# A nanobody against a cytochrome c domain protein, swap by swap

The surface this nanobody covers is part helix and part loop, with greasy leucine and isoleucine side chains lying among polar ones. It belongs to a Planctomycete-type cytochrome c domain-containing protein from unclassified Gammaproteobacteria. All structures and binding effects here are computed, and none has been measured.

Target sequence: MRHRRSIFGSLILSATVLVLSACDKAPPEPQVSFSKDVQPILARHCLECHAGGEGTKASGLKLTNYDEVMQGTKFGPVIKPGDSLSSTLMILVEGRANSAINMPHGDRPPLSAEEIKTLRLWIEQGAKNN

Starting nanobody: QVQLQESGGGLVQPGGSLRLSCTASESISSLDSVGWYRQISGKERELVARITVADGRTDYSDSVKGRFTITRDNTKNTVYLQMNSLKRGDTAVYYCNALRFRRGLFDSIWGQGTQVTVSS

Predicted complex (target, then binder):
Amino acid sequence: MRHRRSIFGSLILSATVLVLSACDKAPPEPQVSFSKDVQPILARHCLECHAGGEGTKASGLKLTNYDEVMQGTKFGPVIKPGDSLSSTLMILVEGRANSAINMPHGDRPPLSAEEIKTLRLWIEQGAKNN
Amino acid sequence: QVQLQESGGGLVQPGGSLRLSCTASESISSLDSVGWYRQISGKERELVARITVADGRTDYSDSVKGRFTITRDNTKNTVYLQMNSLKRGDTAVYYCNALRFRRGLFDSIWGQGTQVTVSS
């Protein structure tokens, strides 16, 4: 299949690989910028509730700037740099928890697959203030 | 801390079946989610199948729908992945994952993985 043949035939030795493998590396993903790529996603989907609104009142979480994002909730961080699958932010926006607590809450539209990928890559790349 | 033990991986021919098991060191009922992810060589981990414990909701990736079934047995603290009609593209390391809500955040727990190889 195209997907499997591309992996074996195209794994790039000339660039940094973010995907772990035993022998071959996937092509490097573009570097994701917090200020240019991530912050606009947070602004579109999250700041109605997480810039001092009801979500902030419930959890203490503000997502307005890098320092607040990395500080997380009153209970601790929502980002684990390098590990998107274990980051609470990703667990919730990917719908991995129960429906009552997944984010965005209520009738708000979910993040797009491309927006999810952008957040995932940023976290996998170390969740940098870039 | 919850520990997860996977078993059931191995070598199988295309069209064959395997059943993976993931046994938790604590009750499945105390977890928020238990499921299976896989890592195909050269790719990031991806969802295979998941149970959301409180809702009873199951979620499957499109690539496995109709072929794989996730079930749980609370008396054995075990979640199963029945994998039928296996294809060469299903070759991967399969990881059990559990989520536990603690102190307002999720703990994400991973097993060590079990290899599934689909080859003739």
């Amino acid at each position: 299949m195209r997907h499997r043949r591309s992996i074996f035939g195209s794994l790039i030795l000339s660039a940094t690989v973010l995907v772990l493998s035993a022998c071959d590396k996937a092509p490097p993903e573009p570097q994701v910028s917090f200020s240019k790529d991530v912050q606009p996603i947070l602004a579109r989907h999250c700041l109605e509730c997480h810039a001092g609104g009801e979500g902030t009142k419930a959890s203490g979480l503000k997502l307005t700037n890098y320092d607040e994002v990395m500080q997380g909730t009153k209970f601790g961080p929502v980002i684990k740099p390098g590990d998107s699958l274990s980051s609470t932010l990703m667990i919730l926006v990917e719908g991995r928890a129960n429906s009552a607590i997944n984010m965005p809450h209520g009738d708000r539209p979910p993040l797009s697959a491309e927006e999810i990928k952008t957040l995932r890559l940023w976290i996998e790349q170390g969740a940098k203030n870039n | 801390q919850v520990q997860l033990q996977e078993s059931g991986g191995g070598l199988v021919q295309p069209g064959g079946s395997l059943r993976l098991s993931c046994t938790a060191s604590e009750s499945i009922s105390s977890l928020d989610s238990v499921g299976w992810y896989r890592q195909i060589s050269g790719k990031e981990r991806e969802l295979v199948a998941r149970i959301t414990v409180a809702d009873g909701r199951t979620d499957y990736s499109d690539s496995v729908k109709g072929r794989f079934t996730i079930t749980r047995d609370n008396t054995k603290n075990t979640v199963y992945l029945q994998m039928n009609s296996l294809k060469r593209g299903d070759t991967a390391v399969y990881y059990c994952n559990a989520l536990r809500f603690r102190r307002g955040l999720f703990d994400s727990i991973w097993g060590q993985g079990t290899q599934v190889t689909v080859s003739s």

Numbering runs sequentially along each chain, without an antibody scheme. At the start, the binder's CDR2 loop sits against target Gly95 to Asn98, its CDR3 loop reaches from target Phe75 to Ile101, and its framework rests on target Leu85. Each variant is built on the running best and compared with it.

## Phe101→Met

Q: Does Phe101→Met retain, exceed or fall short of the starting design's binding?

A: It is predicted to exceed it. Phe101, in the binder's CDR3, has no stable contact, whereas methionine packs against target Ile101. A flexible hydrophobic chain probably reaches where a rigid ring cannot. This becomes the running best.

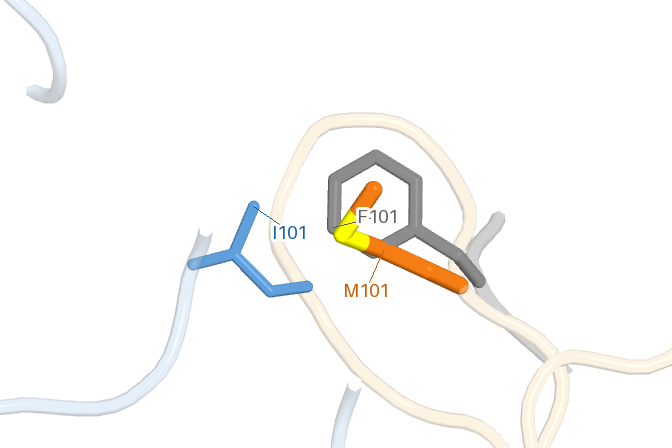
Phe101→Met beside target Ile101, with the old side chain gray, the new one orange and target residues blue. Dashes in these pictures mark polar contacts in a single prediction; the text follows the consensus of the predictions, so the two can differ.

## Leu105→Arg

Q: True or false: Leu105→Arg would cost the binder some binding.

A: True, the model loses binding. In CDR3, Leu105 lies against target Phe75, Gly76 and Thr88, while arginine keeps only Phe75. Binder Phe106 also loses its backbone hydrogen bond to target Thr88, and some CDR2 contacts go. A long, charged chain seems a poor fit for this largely nonpolar spot.

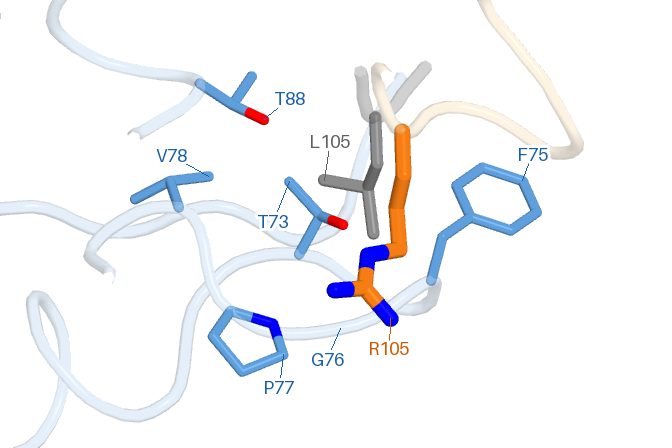
Leu105→Arg with target Phe75, Gly76 and Thr88.

## Asp55→Leu/Leu105→Tyr

Q: Is Asp55→Leu/Leu105→Tyr a neutral change as far as binding goes?

A: No, it is predicted to be highly detrimental, and the binder has no reliable placement. Leucine cannot make the hydrogen bond from CDR2's Asp55 to the backbone of target Ser99, and tyrosine puts a larger ring where Leu105 packs. Either could contribute.

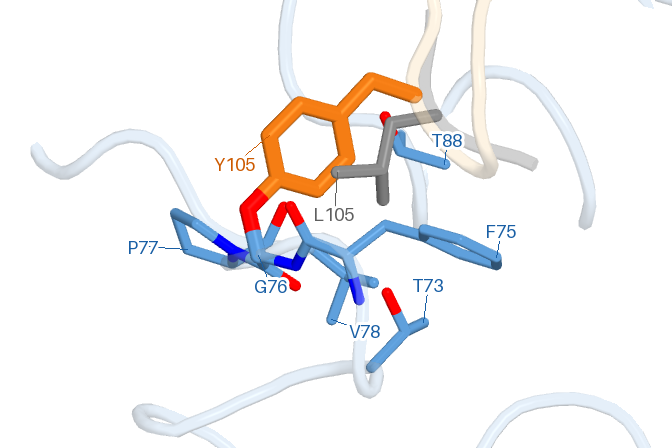
Leu105→Tyr with target Phe75, Gly76 and Thr88.

## Asp32→Leu/Thr52→Gln

Q: Is binding enhanced by Asp32→Leu/Thr52→Gln?

A: No, modelled binding is greatly diminished, and the docking becomes uncertain. Before the swaps, Asp32 in CDR1 only grazes target Asn98, while Thr52 in CDR2 packs against it. The longer glutamine may crowd that loop, but its effect cannot be separated from the leucine's.

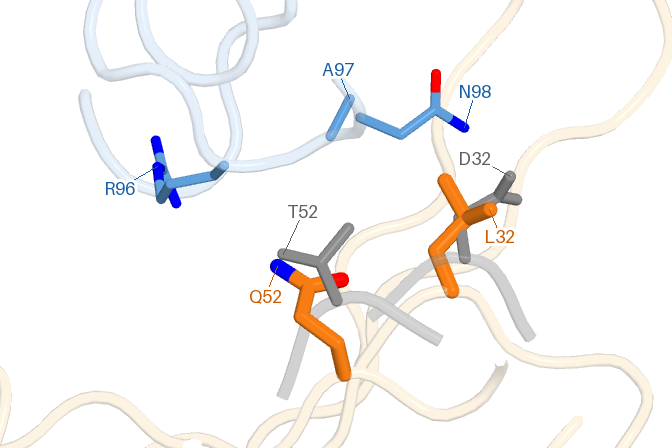
Asp32→Leu/Thr52→Gln near target Arg96, Ala97 and Asn98.

## Thr52→Asp/Ser108→Asn

Q: Could you help me understand how Thr52→Asp/Ser108→Asn affects recognition of the target?

A: Predicted recognition suffers. Asp52 still packs against target Asn98 and bonds to the Ser99 backbone, and CDR1 gains contacts. However, binder Asp55 and Arg57 lose their hydrogen bonds to the backbone of that target loop. In CDR3, Ser108's hydrogen bond to target Ser86 gives way to glancing contact from asparagine. The new bonds apparently do not repay the lost ones.

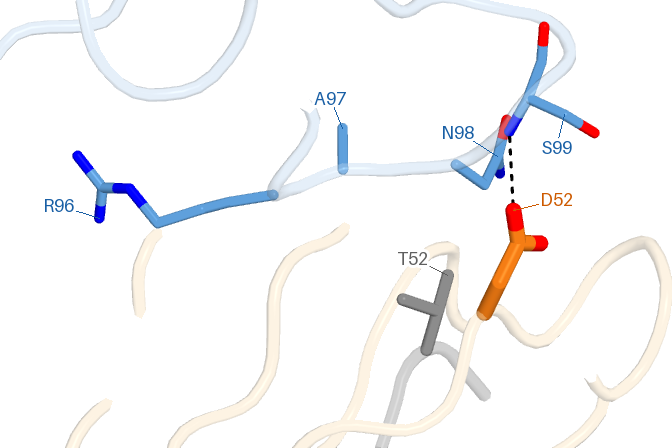
Thr52→Asp beside target Arg96 to Ser99.

## Thr52→Asp/Arg57→Lys/Leu105→Tyr

Q: Is it true that Thr52→Asp/Arg57→Lys/Leu105→Tyr would leave binding unaffected?

A: No, binding is expected to drop. Asp52 stays against target Asn98, but Lys57 loses arginine's hydrogen bonds to the backbone of target Gly95 and Ala97. Lysine keeps the charge without the forked tip that can bridge two carbonyls. Tyr105 holds target Thr88 but lets go of Phe75 and Gly76, so both CDR2 and CDR3 lose contacts.

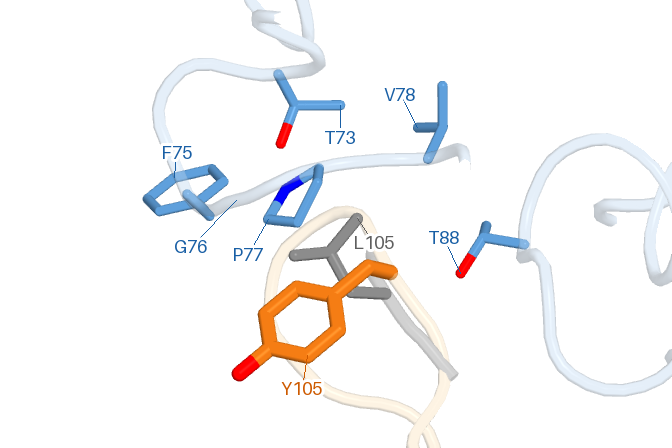
Leu105→Tyr with target Phe75, Gly76 and Thr88.

## Arg50→Gln

Q: Does Arg50→Gln retain, exceed or fall short of the running best's binding?

A: It exceeds it in the model. Arg50, in CDR2, presses against target Arg96, putting two positive charges together. Neutral glutamine keeps the packing and hydrogen-bonds to the Arg96 backbone, while binder Tyr37 gains its own bond to Arg96. Relief of charge repulsion is a likely reason, and the swap is carried forward.

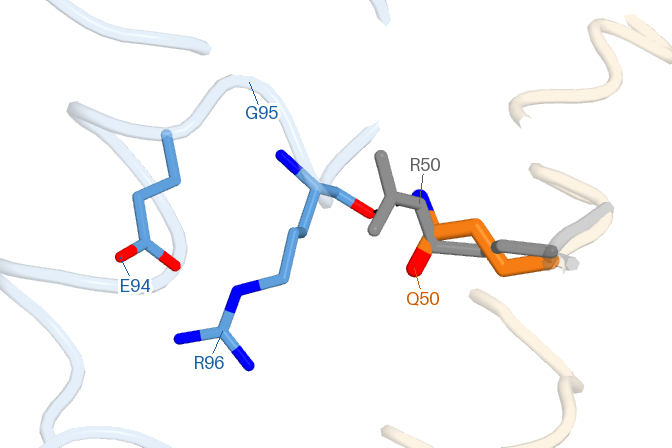
Arg50→Gln beside target Glu94, Gly95 and Arg96.

## Asp55→Leu/Leu105→Tyr with Gln50 in place

Q: True or false: Asp55→Leu/Leu105→Tyr would cost this running best some binding.

A: True, the predicted loss is large, again with no dependable binding position. Binder Asp55 now bonds to both the backbone and side chain of target Ser99, which leucine cannot do, and Leu105's packing is again at stake. Gln50 does not rescue the pair.

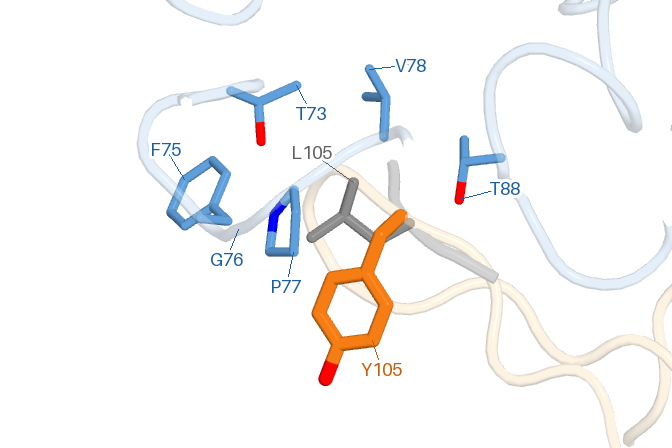
Leu105→Tyr with target Phe75, Gly76 and Thr88.

## Ser108→Asn

Q: Is Ser108→Asn alone a neutral change for binding?

A: No, it is computed to be highly detrimental. Asparagine keeps a hydrogen bond to target Ser86 and adds one to the Leu85 backbone. Yet binder Phe106 loses its backbone bond to target Thr88, and binder Gln50 stops packing against target Arg96. The extra bulk may nudge CDR3 out of place, so a locally attractive bond can mislead.

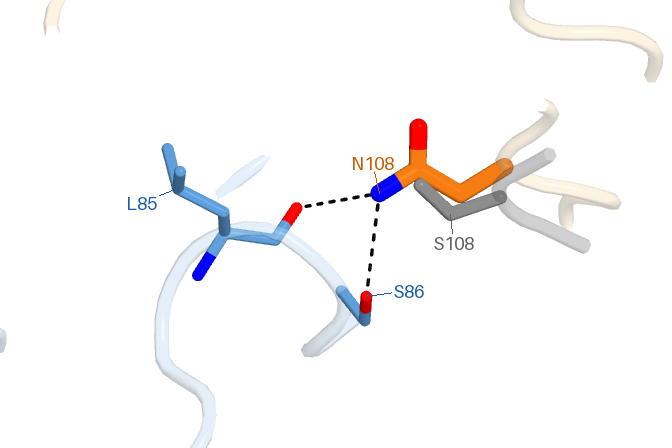
Ser108→Asn beside target Leu85 and Ser86.

## Arg103→Leu/Ser108→Gln

Q: Is binding enhanced by Arg103→Leu/Ser108→Gln?

A: No, predicted binding is sharply diminished, and no convincing arrangement emerges. The swaps remove CDR3's Arg103, which lies against target Phe75, and put a longer chain next to target Ser86. Crowding at binder position 108 would fit the asparagine results, though losing the arginine may also matter.

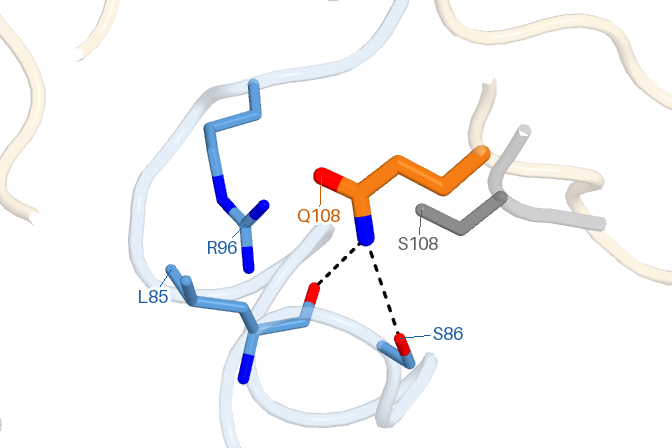
Ser108→Gln near target Leu85, Ser86 and Arg96.

## Asp55→Glu/Phe106→Leu

Q: What does Asp55→Glu/Phe106→Leu do to recognition of the target?

A: Recognition suffers in the model. Glu55 preserves the hydrogen bonds to target Ser99. In CDR3, Phe106 packs against target Thr88, Ile91, Leu92, Ala97 and Ile101, but leucine packs only against Ile101, and neighbouring binder contacts loosen. An underfilled hydrophobic pocket is the likelier cause, although neither swap is tested alone.

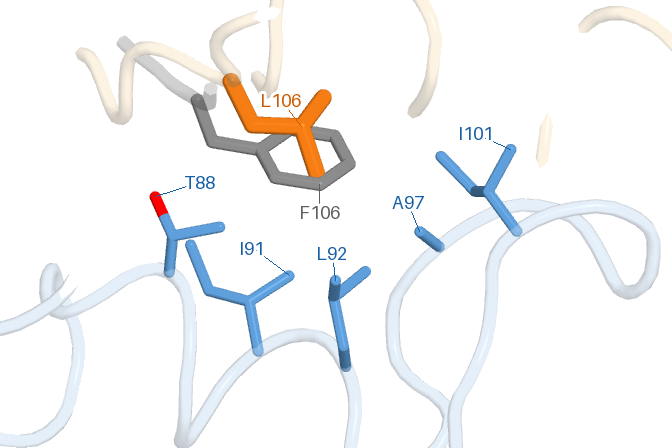
Phe106→Leu among target Thr88, Ile91, Leu92, Ala97 and Ile101.

## Thr58→Leu/Ser108→Ala

Q: Is it true that Thr58→Leu/Ser108→Ala would leave binding unaffected?

A: No, binding is predicted to rise. Position 58 in CDR2 has no lasting target contact with either residue. Ala108 gives up the hydrogen bond to target Ser86 but still packs there, suggesting that small size matters more than the bond. The contacts do not explain the gain, and both swaps join the running best.

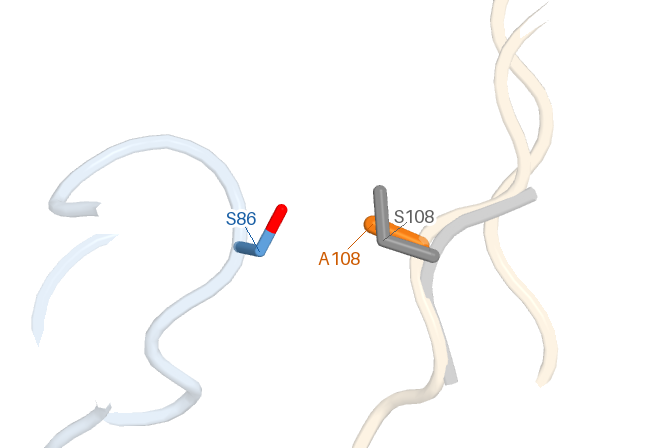
Ser108→Ala beside target Ser86.

## Thr52→Ile/Ala54→Thr/Arg102→Ile

Q: Does Thr52→Ile/Ala54→Thr/Arg102→Ile retain, exceed or fall short of the running best's binding?

A: It is computed to exceed it. Ile52 extends threonine's packing from target Asn98 to Ala97. Thr54 hydrogen-bonds to Asn98, which alanine only brushes. Position 102 in CDR3 makes no consistent contact either way, and binder Gln50 loses its bond to the target Arg96 backbone. A snugger CDR2 is a plausible explanation, but the credit is shared and all three are kept.

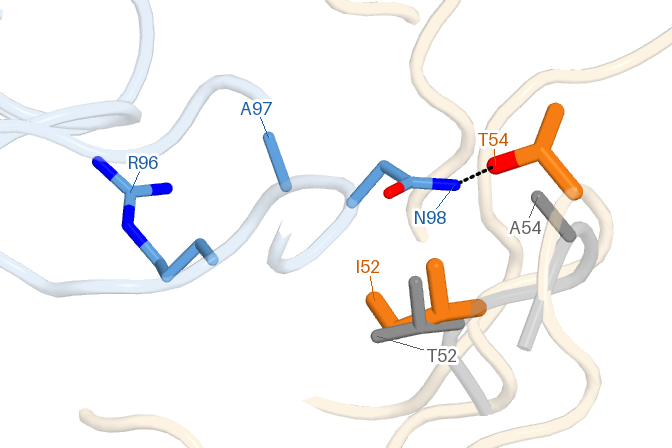
Thr52→Ile/Ala54→Thr beside target Arg96, Ala97 and Asn98.

## Asp55→Leu

Q: True or false: Asp55→Leu alone would cost the binder some binding.

A: True, predicted binding falls. Leucine still packs against target Asn98 but loses the bond to the Ser99 backbone. Binder Arg57 also loses its hydrogen bonds to target Gly95, Ala97 and Ser99, which suggests that the aspartate helps hold the arginine in position.

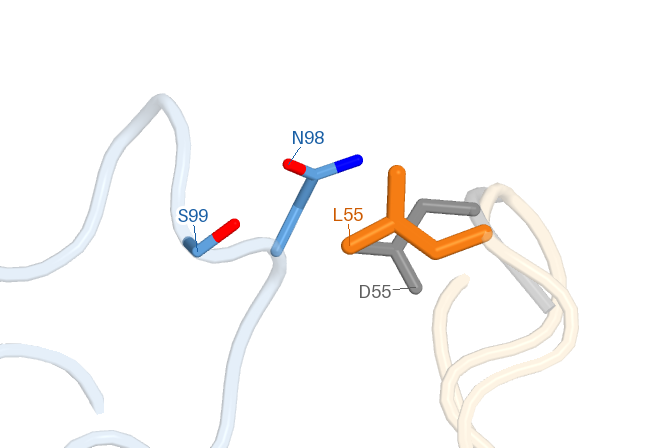
Asp55→Leu beside target Asn98 and Ser99.

## Thr54→Asp/Asp55→Ser

Q: Is Thr54→Asp/Asp55→Ser a neutral change for binding?

A: No, the model finds it detrimental. Asp54 keeps the hydrogen bond to target Asn98, but Ser55 no longer holds Asn98 or Ser99. Serine is probably too short, and moving the negative charge one position along does not appear to compensate.

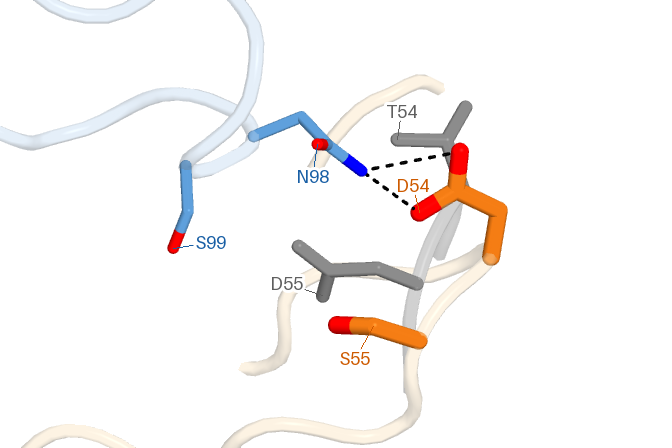
Thr54→Asp/Asp55→Ser beside target Asn98 and Ser99.

## Ile52→Glu/Asp55→Pro/Leu105→Glu

Q: Is binding enhanced by Ile52→Glu/Asp55→Pro/Leu105→Glu?

A: No, expected binding is greatly diminished, and the complex cannot be placed with confidence. Charges replace two hydrophobic side chains, one against target Ala97 and Asn98, the other against Phe75, Gly76 and Thr88. Proline also removes the group that bonds to target Ser99. Any of these could be responsible.

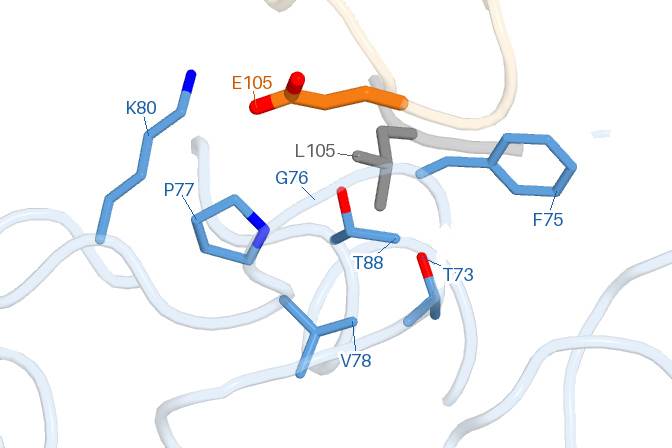
Leu105→Glu with target Phe75, Gly76, Lys80 and Thr88.

## The final design

The overall best carries Arg50→Gln/Thr52→Ile/Ala54→Thr/Thr58→Leu/Phe101→Met/Arg102→Ile/Ser108→Ala. It is predicted to bind far better than the start, with a confidently modelled interface.

Final nanobody: QVQLQESGGGLVQPGGSLRLSCTASESISSLDSVGWYRQISGKERELVAQIIVTDGRLDYSDSVKGRFTITRDNTKNTVYLQMNSLKRGDTAVYYCNALRMIRGLFDAIWGQGTQVTVSS

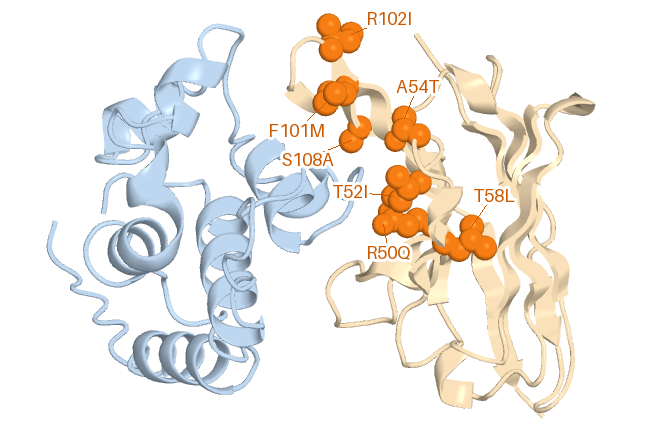
The final complex, with the target pale blue, the binder pale orange and side chains that differ from the start as orange spheres.

## What this target wants

In CDR3, the predictions favor hydrophobic side chains of the right size: Phe106 in the pocket around target Ile91 and Leu92, Leu105 against target Phe75, Gly76 and Thr88, and Met101 against target Ile101. Binder position 108 does best small, beside target Ser86. Framework Tyr37, Arg45 and Trp110 cover target Leu85, though no variant tests them.

In CDR2, they favor neutral Gln50 opposite target Arg96, with Asp55 and Arg57 hydrogen-bonding to the target loop from Gly95 to Ser99. Ile52 for packing and Thr54 for a bond to target Asn98 look useful, though they arrive together.

Single swaps argue against arginine at binder positions 50 and 105, leucine at 55 and asparagine at 108. Combined swaps suggest, less firmly, avoiding a smaller side chain at 106, lysine at 57, tyrosine or glutamate at 105, and acids or glutamine at 52.